Designing a nanobody against a Pseudomonas DUF1652 protein

The target, a DUF1652 domain-containing protein from Pseudomonas, is modelled with this sequence: MTVNTYQAAEEAVKTLEKSFAPLRCVAEVWDYGERIRFRIFDGDDEPLLTVEEIVRKRFSQPAELQAVISTARARLRELGNVLDERSD

The starting nanobody is: QVQLQESGGGLVQPGGSLRLSCAASGSTFSTIVIGWYRQDPGKGRELVALIDTDGSTDYAGSVKGRFTISRDNAKNTVYLEMSSLKPEDTAVYYCNAADIYNIDSDNGFWGQGTQVTVSS

A model of the two together, with the target as the first chain:
């Protein structure tokens, strides 16, 4: 059942990439499924925020991942961006 | 090194009200996103209410109109005012805090939890 090593990371990537609309988010898995890096870009494809490393503890638990997302959204707002409302 | 102290839980009758408090120390309060989560036995924690650094709020659909989250920056405290309580609101309630300048650190902090029980 080692397939699950990457499944949580890939699910977290999908969640992250839809969590910052209308801004574009690109997330990627590295370190054999143990880490995620994600970046959010402005309309000119310039990086607004880069989160270098989210470990399995944070991305494999829905409440922890939600806390990461909420924190990143707050930082983007502090930087002057407008975000769509969160969806459940 | 964020420390969270939760309080205000207890036993209440259906239709009753409670006010939960989450006092934070050990970090600059104005840069912290704080949320209330709850956990039923055998399930994961779920978001109940969230308050961003700018005071913007978000609520789970099941509590909209009944619960109000607020923050008092002078007291470094976030409140969850719960009204029209239902037996389904019975859970351990946890607060969570994270600093917007340390997103990629292990900076998510959880309180110890406070029990809310809604029963006759």
């Amino acid at each position: 059942m080692t397939v699950n090593t990457y499944q949580a990371a890939e699910e977290a990537v999908k969640t992250l990439e839809k969590s910052f609309a209308p801004l574009r988010c690109v997330a990627e898995v590295w370190d054999y499924g143990e880490r995620i890096r994600f970046r959010i870009f402005d309309g000119d494809d310039e990086p607004l925020l880069t989160v270098e490393e989210i470990v399995r503890k944070r991305f494999s638990q829905p409440a922890e991942l939600q806390a990461v997302i909420s924190t990143a959204r707050a930082r983007l707002r502090e930087l002057g961006n407008v975000l769509d409302e969160r969806s459940d | 090194q964020v420390q969270l102290q939760e309080s205000g839980g207890g036993l209440v009758q259906p239709g009753g009200s409670l006010r939960l408090s989450c006092a934070a120390s050990g970090s600059t309060f104005s840069t912290i996103v704080i949320g209330w989560y709850r956990q039923d036995p055998g399930k994961g924690r779920e978001l109940v209410a969230l308050i961003d650094t700018d005071g913007s709020t978000d609520y789970a659909g099941s509590v909209k109109g009944r619960f109000t989250i607020s923050r008092d920056n002078a007291k470094n405290t976030v409140y969850l005012e719960m009204s029209s309580l239902k037996p389904e609101d019975t859970a351990v309630y946890y607060c969570n805090a994270a600093d917007i300048y340390n997103i990629d650190s292990d900076n998510g902090f959880w309180g110890q939890g406070t029990q809310v029980t809604v029963s006759s």

The site centres on a helical stretch of the target from Ala63 to Glu78, with Leu49 and Val51 on a strand, Lys57 and Arg58 nearby, and loop residues such as Glu53 and Arg86. Numbering runs sequentially along each chain, with no antibody scheme. Every complex here is a computer model, and every binding outcome is a prediction drawn from those models, not a measurement.

Each design is built on and compared with the best so far, called the reference. Swapped residues are always the nanobody's, and the partners they touch are the target's.

We begin in CDR3 with D99Y, Y101F, I103L and D106T. Asp99 grazes Thr71, Tyr101 lies against Arg75 and hydrogen-bonds to Glu78, and Asp106 forms a salt bridge with Lys57. Ile103 nestles among Leu49, Val51, Thr71, Ala72 and Arg75. Is this design predicted to bind worse than the reference?

Result: Yes, far worse. The model finds no reliable placement, so there are no new contacts to read. Removing the hydroxyl at 101 and the charge at 106 may contribute.

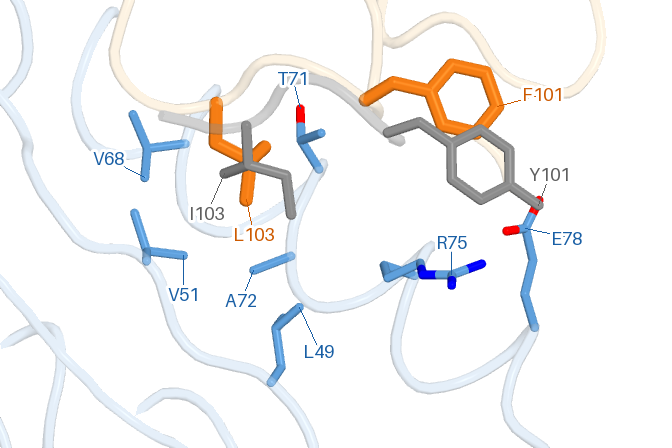
I103L and Y101F near target Leu49, Val51, Arg75 and Glu78, with old side chains gray, new ones orange and target residues blue. In every panel, a dashed line is a polar contact in that particular model; only those that persist from model to model count as bonds in the text.

Take D52Y, A98D and N107D. Asp52, in CDR2, touches Ala74 and pairs with Arg77; Ala98 rests on Thr71, and Asn107 brushes Arg58. Would these swaps be a step backward?

Result: Yes, predicted binding worsens. Asp98 gains a salt bridge to Arg58, but Tyr52 only leans on Ser70 and Ala74, and Asp107 has no steady partner. Binder Asp58 also loses Arg86. The forfeited charge pairs plausibly outweigh the gain.

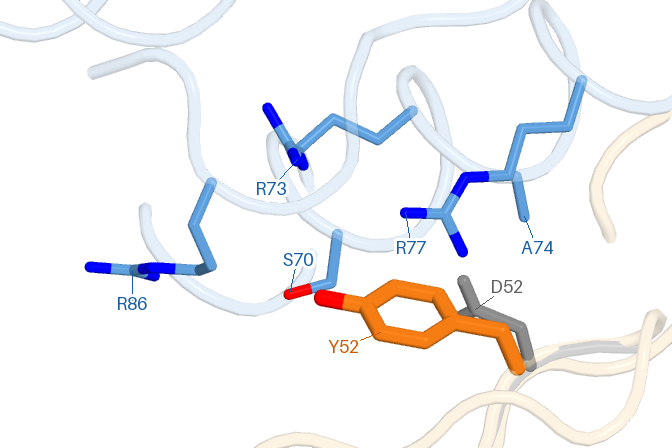
D52Y beside target Ser70, Ala74 and Arg77.

Consider L50A, D104T and G108P. Leu50 sits against Ser70, Asp104 against Val51, and Gly108 just reaches Arg58. How do they change affinity?

Result: They probably lower it greatly. Ala50 and Thr104 only skim the target, while Pro108 presses on Arg58, and binder Asp58 trades Arg86 for Arg73. Thinner packing and a loop stiffened by proline are possible causes.

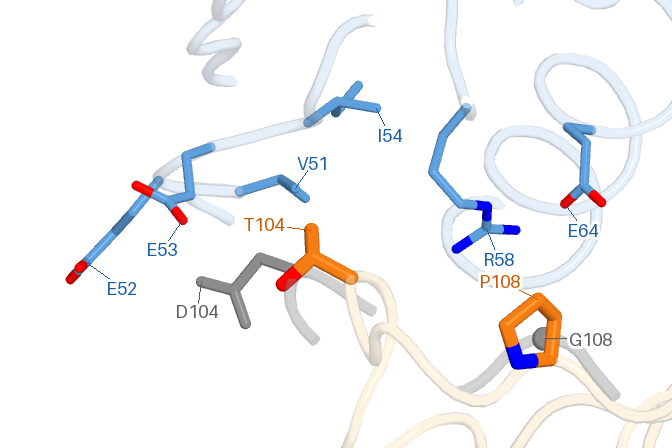
D104T and G108P near target Val51, Glu53 and Arg58.

Now we have D99G, I100D and S105N. Asp99 grazes Thr71, Ile100 lies across Thr71, Ala74, Arg75 and Glu78, and Ser105 has a backbone-mediated hydrogen bond with Arg58. Is this variant expected to be the weaker binder?

Result: Yes, by a wide margin, and its pose is uncertain. Aspartate at 100 would replace a hydrophobic contact with a negative charge near target Glu78, a plausible but unisolated cause.

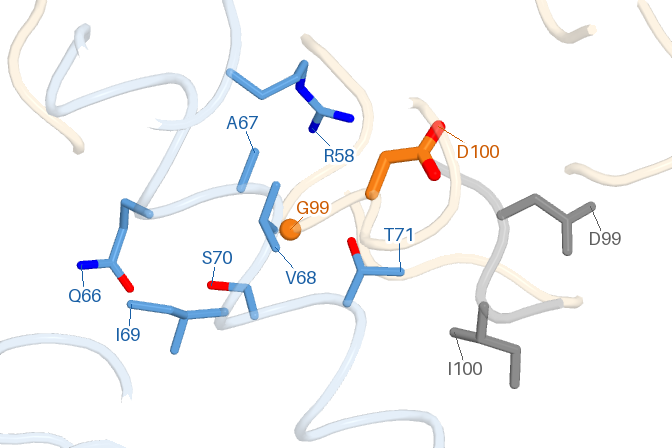
I100D and D99G, laid onto the reference pose, with target Ala67, Ser70 and Thr71.

Next come T53R, D58E and Y101W. Thr53 has no steady partner, Asp58 pairs with Arg86, and Tyr101 meets Arg75 and Glu78. Would this set the binder back?

Result: Yes, predicted binding falls steeply. Yet Arg53 forms a salt bridge with Glu78, Glu58 pairs with Arg77 and Arg86, and Trp101 covers Arg75 and Glu78. Tyrosine's hydrogen bond to Glu78 is gone, but the contacts hardly explain so large a drop.

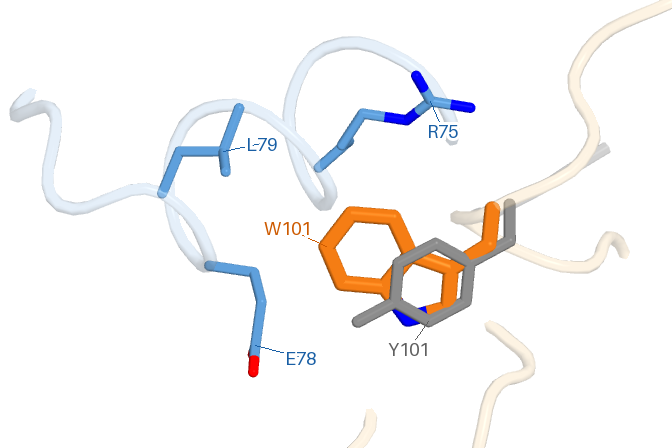
Y101W beside target Arg75, Glu78 and Leu79.

Try D58T, Y101M and N107F. These replace the aspartate paired with Arg86, the tyrosine on Arg75 and Glu78, and the asparagine brushing Arg58. What happens to affinity?

Result: It probably drops sharply. The nanobody shifts, Thr58 lands on Ala63, and neither Met101 nor Phe107 finds a lasting partner. Losing polar anchors in both loops may let the pose slide.

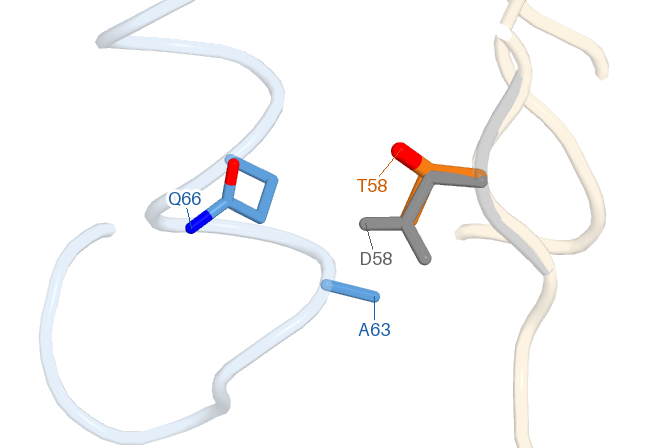
D58T near target Ala63 and Gln66, with the old binder laid onto the new pose.

The swaps D58E, I100L and I103L each keep the side chain's character. Asp58 pairs with Arg86, Ile100 lies along the helix, and Ile103 sits between helix and strand. Is the modelled binding worse than the reference's?

Result: Yes, worse. Glu58 pairs with Arg73 and Arg77, and Leu103 keeps isoleucine's partners, but Leu100 loses Thr71 and Glu78. The shape of the side chain at 100 may matter, beyond its being hydrophobic.

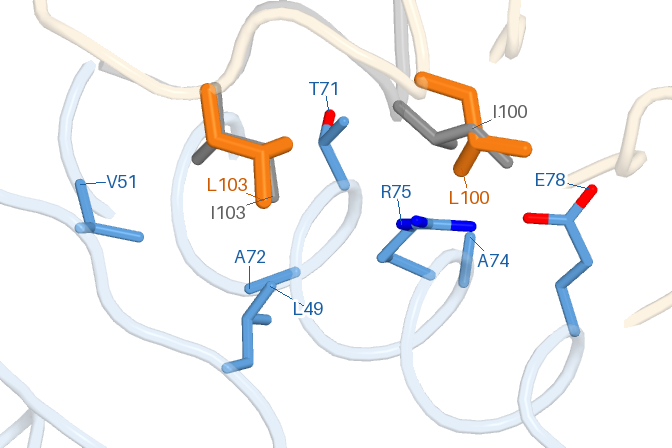
I103L and I100L among target Leu49, Val51, Thr71, Ala74 and Arg75.

Take T53V, I100D and D104G. Thr53 makes no regular contact, Ile100 spans the helix from Thr71 to Glu78, and Asp104 touches Val51. Would these be a step backward?

Result: Yes, a large one in the prediction, with no trustworthy pose. Both designs carrying Asp100 end this way, which casts suspicion on it, though each has other swaps.

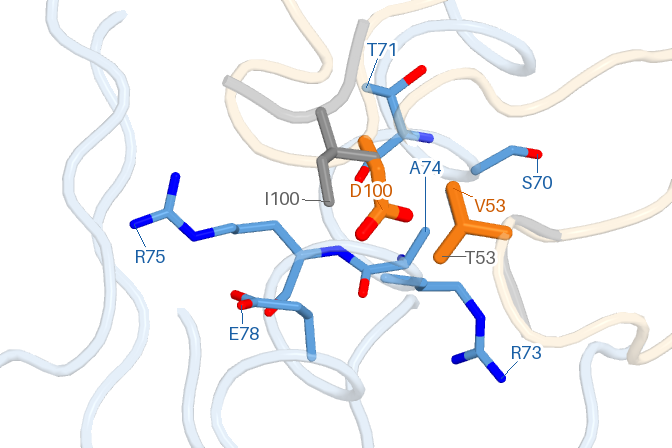
I100D and T53V, laid onto the reference pose, near target Thr71, Ala74, Arg75 and Glu78.

Here is A98N alone. The small Ala98 rests on Thr71. How does asparagine change affinity?

Result: It probably raises it, and this design becomes the reference. Asn98 keeps Thr71 and adds a hydrogen bond to target Arg58. That bond is the likely benefit, apparently enough to offset binder Asp58 losing its salt bridge to Arg86 and Ile103 losing Arg75.

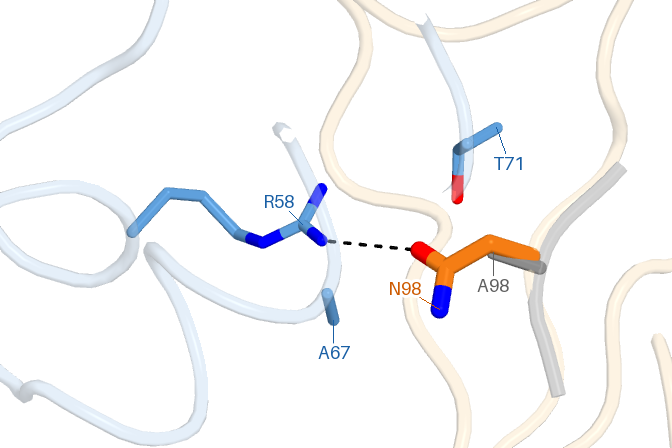
A98N with target Arg58, Ala67 and Thr71.

On that background come D54R, S56V, S105A and N107E. Here Asp54 and Ser56 have no steady partners, while Ser105 and Asn107 only skim Arg58. Is this variant predicted to bind worse?

Result: No, it binds better in the model, and all four swaps carry forward. Arg54 and Val56 lie against Arg77, with Arg54 also hydrogen-bonding to its backbone. Glu107 forms a salt bridge with Lys57, despite sitting near the like-charged Glu64, and Ala105 still skims Arg58. Putting idle positions to work probably helps, but the credit cannot be divided.

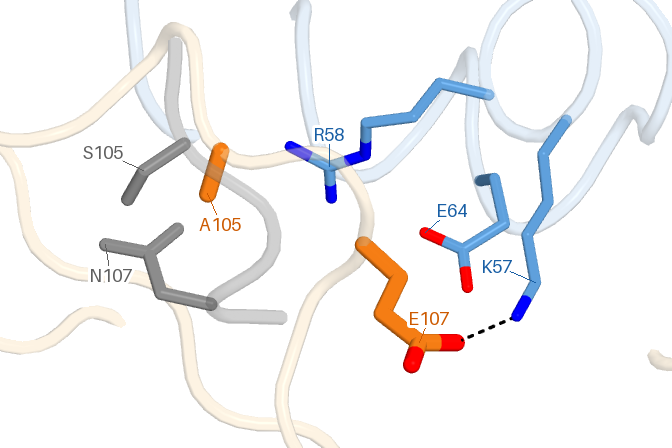
N107E and S105A near target Lys57, Arg58 and Glu64, with the old binder laid onto the new pose.

Consider D106E. Asp106 now touches Val55 and sits close to the similarly negative Glu53. Would the longer acid be a step backward?

Result: No, the prediction is more like standing still, so Asp106 stays. Glu106 keeps Val55 and avoids the close approach to Glu53, which suggests that this repulsion costs little.

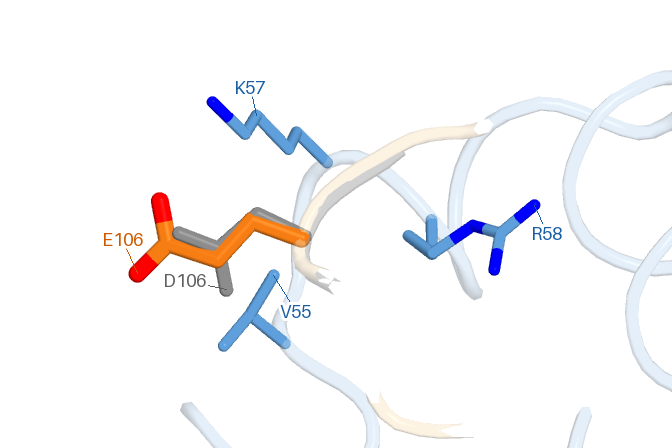
D106E beside target Val55, Lys57 and Arg58.

Now take L50G, I100R, D106L and G108Y. Leu50 touches Ser70, Ile100 covers the helix and hydrogen-bonds to Arg75 through the backbone, Asp106 meets Val55, and the Gly108 backbone bonds to Glu64. How does affinity respond?

Result: It probably falls a long way, and no dependable pose emerges. Arginine at 100 would bring positive charge beside target Arg75, and tyrosine may crowd position 108, but both explanations are conjecture.

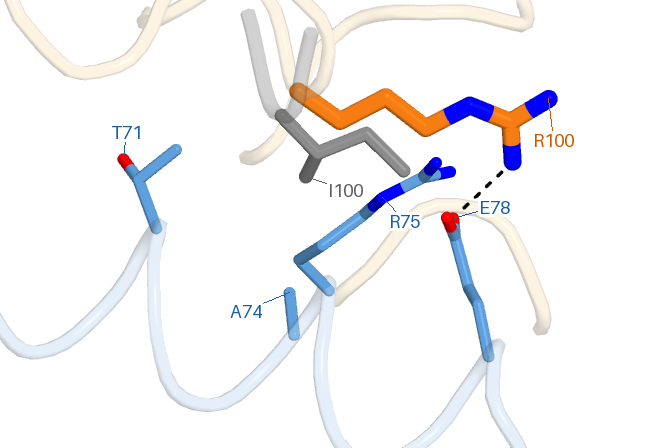
I100R near target Thr71, Ala74, Arg75 and Glu78.

Next are R54Y, N98G, D99N and Y101S. Arg54 holds Arg77, Asn98 bonds to Arg58 and touches Thr71, Asp99 grazes Thr71, and Tyr101 lies on Arg75. Is this design expected to bind worse than the reference?

Result: Yes, much worse. Tyr54 lies against Arg77 and Glu78 without arginine's hydrogen bond, Gly98 and Asn99 scarcely reach Thr71, and Ser101 loses steady contact. The combined loss of hydrogen bonds and aromatic packing is the likely reason.

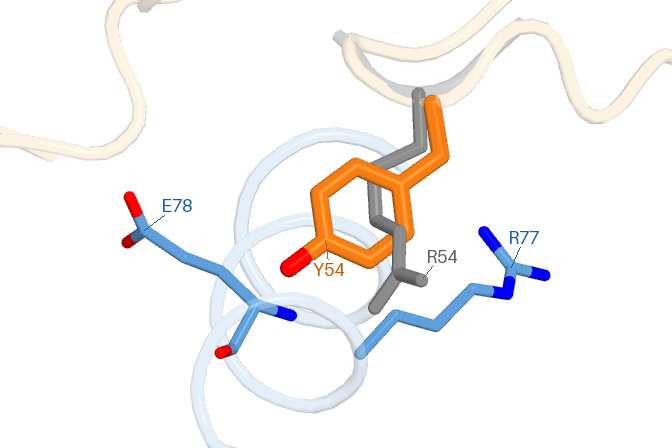
R54Y beside target Arg77 and Glu78.

Try T53P, D58E and G108S. Thr53 has no steady partner, Asp58 now only brushes Arg86, and Gly108 bonds to Glu64 through its backbone. Would this be a step backward?

Result: No, a predicted step forward, giving a new reference. Ser108 keeps the backbone bond and adds hydrogen bonds to Arg58 and Glu64. Glu58 forms salt bridges with Arg73 and Arg77, while Pro53 grazes Ala74. These polar links probably help, though D58E also appeared in losing designs and is no guarantee on its own.

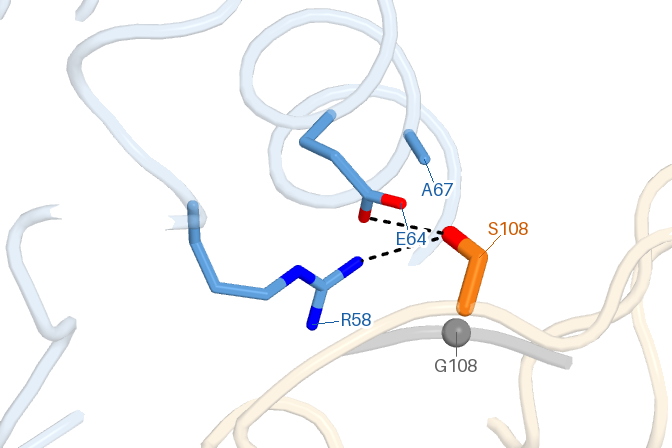
G108S with target Arg58, Glu64 and Ala67.

Consider I103K alone. Ile103 sits among Leu49, Val51, Thr71, Ala72 and Arg75, with a backbone hydrogen bond to Arg58. How does lysine change affinity?

Result: It probably lowers it drastically. Lys103 makes no lasting contact, and binder Ile100 loses Ala74 and Arg75. A charged side chain is costly to bury in this largely hydrophobic pocket, and leaving it seems to unseat the neighbouring loop.

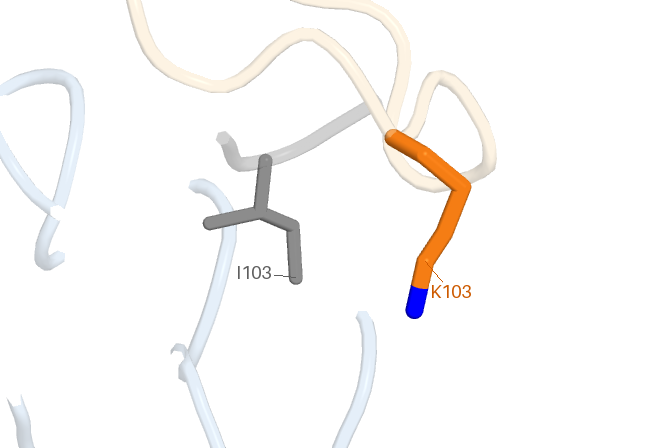
I103K, with the old binder laid onto the new pose and no target residue close enough to draw.

At the same position, I103V trims a carbon from the isoleucine in that pocket. Is the valine variant predicted to bind worse?

Result: No, the two are comparable, and Ile103 stays. Val103 keeps Val51, Thr71 and Ala72 but no longer reaches Leu49 or Arg75. Hydrophobic character seems to matter more here than filling the whole pocket.

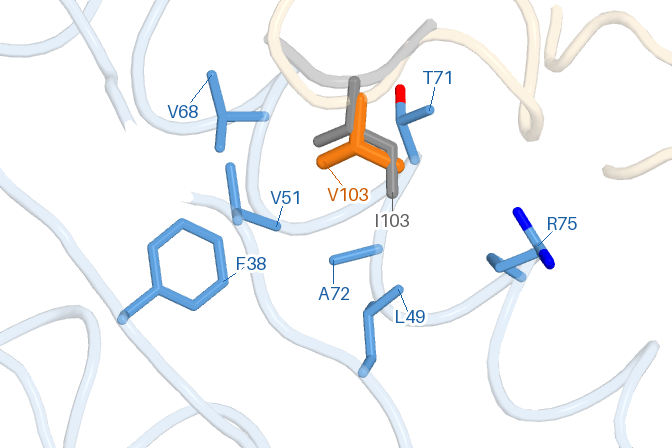
I103V among target Leu49, Val51, Thr71, Ala72 and Arg75.

Take P53L, I100S and Y101F. Pro53 grazes Ala74, Ile100 covers the helix, and Tyr101 lies on Arg75 while bonding to Glu78. Would these swaps set the binder back?

Result: Yes, predicted binding worsens greatly. Leu53 touches Glu78 and Ser100 hydrogen-bonds to it, while Phe101 keeps only Arg75. A new polar bond probably cannot repay the loss of isoleucine's packing and tyrosine's hydroxyl.

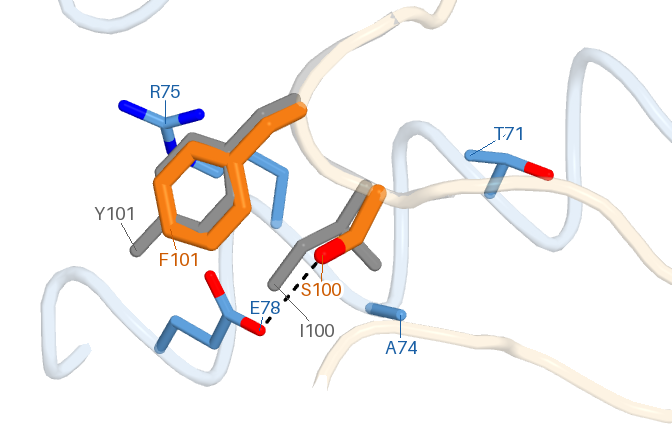
I100S and Y101F near target Thr71, Ala74, Arg75 and Glu78.

Consider S108Q. Ser108 hydrogen-bonds to Arg58 and Glu64, and also holds Glu64 through its backbone. What does glutamine do to affinity?

Result: It probably lowers it. Gln108 still bonds to Glu64 but loses Arg58 and the backbone link. Farther off, binder Glu58 loses Arg77 and Tyr101 loses its bond to Glu78. The longer side chain seems unable to reproduce serine's close fit.

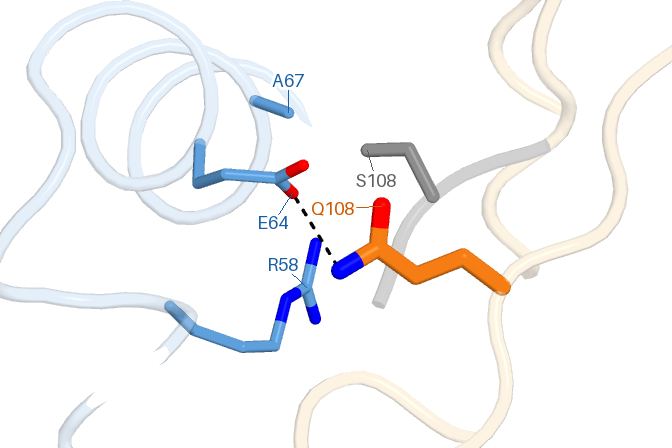
S108Q with target Arg58, Glu64 and Ala67.

The best design overall carries T53P, D54R, S56V, D58E, A98N, S105A, N107E and G108S. It is predicted to bind far better than the start, with a confidently modelled interface, and its sequence is: QVQLQESGGGLVQPGGSLRLSCAASGSTFSTIVIGWYRQDPGKGRELVALIDPRGVTEYAGSVKGRFTISRDNAKNTVYLEMSSLKPEDTAVYYCNANDIYNIDADESFWGQGTQVTVSS

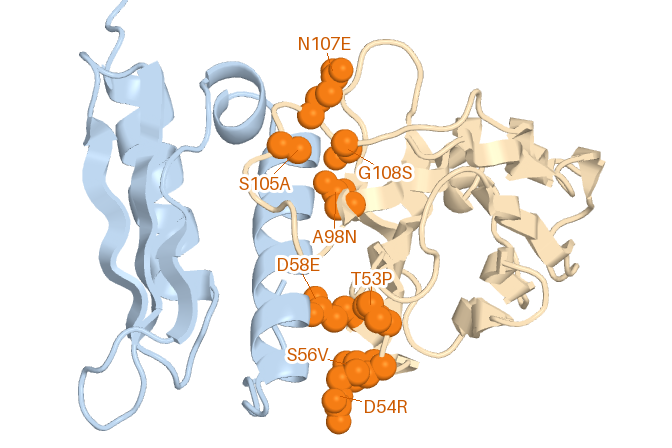
The whole final complex, target pale blue and binder pale orange, with side chains that differ from the start as orange spheres.

So what does this target want? The predictions favor a hydrophobic CDR3 core: isoleucine or valine at 103 in the pocket by target Val51, Thr71 and Ala72, with Ile100 along the helix and Tyr101 on Arg75 and Glu78. Every design replacing Ile100 or Tyr101 fares worse, though always with other swaps alongside.

Around that core, they favor compact hydrogen-bonding side chains, Asn98 and Ser108, facing target Arg58 and, for the serine, Glu64. Acids meet the target's positive charges, with Asp52 and Glu58 at Arg77, Glu58 also at Arg73, and Glu107 at Lys57. Binder Arg54 and Val56 lie against Arg77, while the untested framework residues Tyr37, Leu47 and Trp110 cover the helix around Ala63 to Gln66. Either acid serves at 106.

The predictions weigh most directly against lysine at 103 and glutamine at 108, and less directly against charge at 100 or trading hydrophobic packing for an extra polar bond.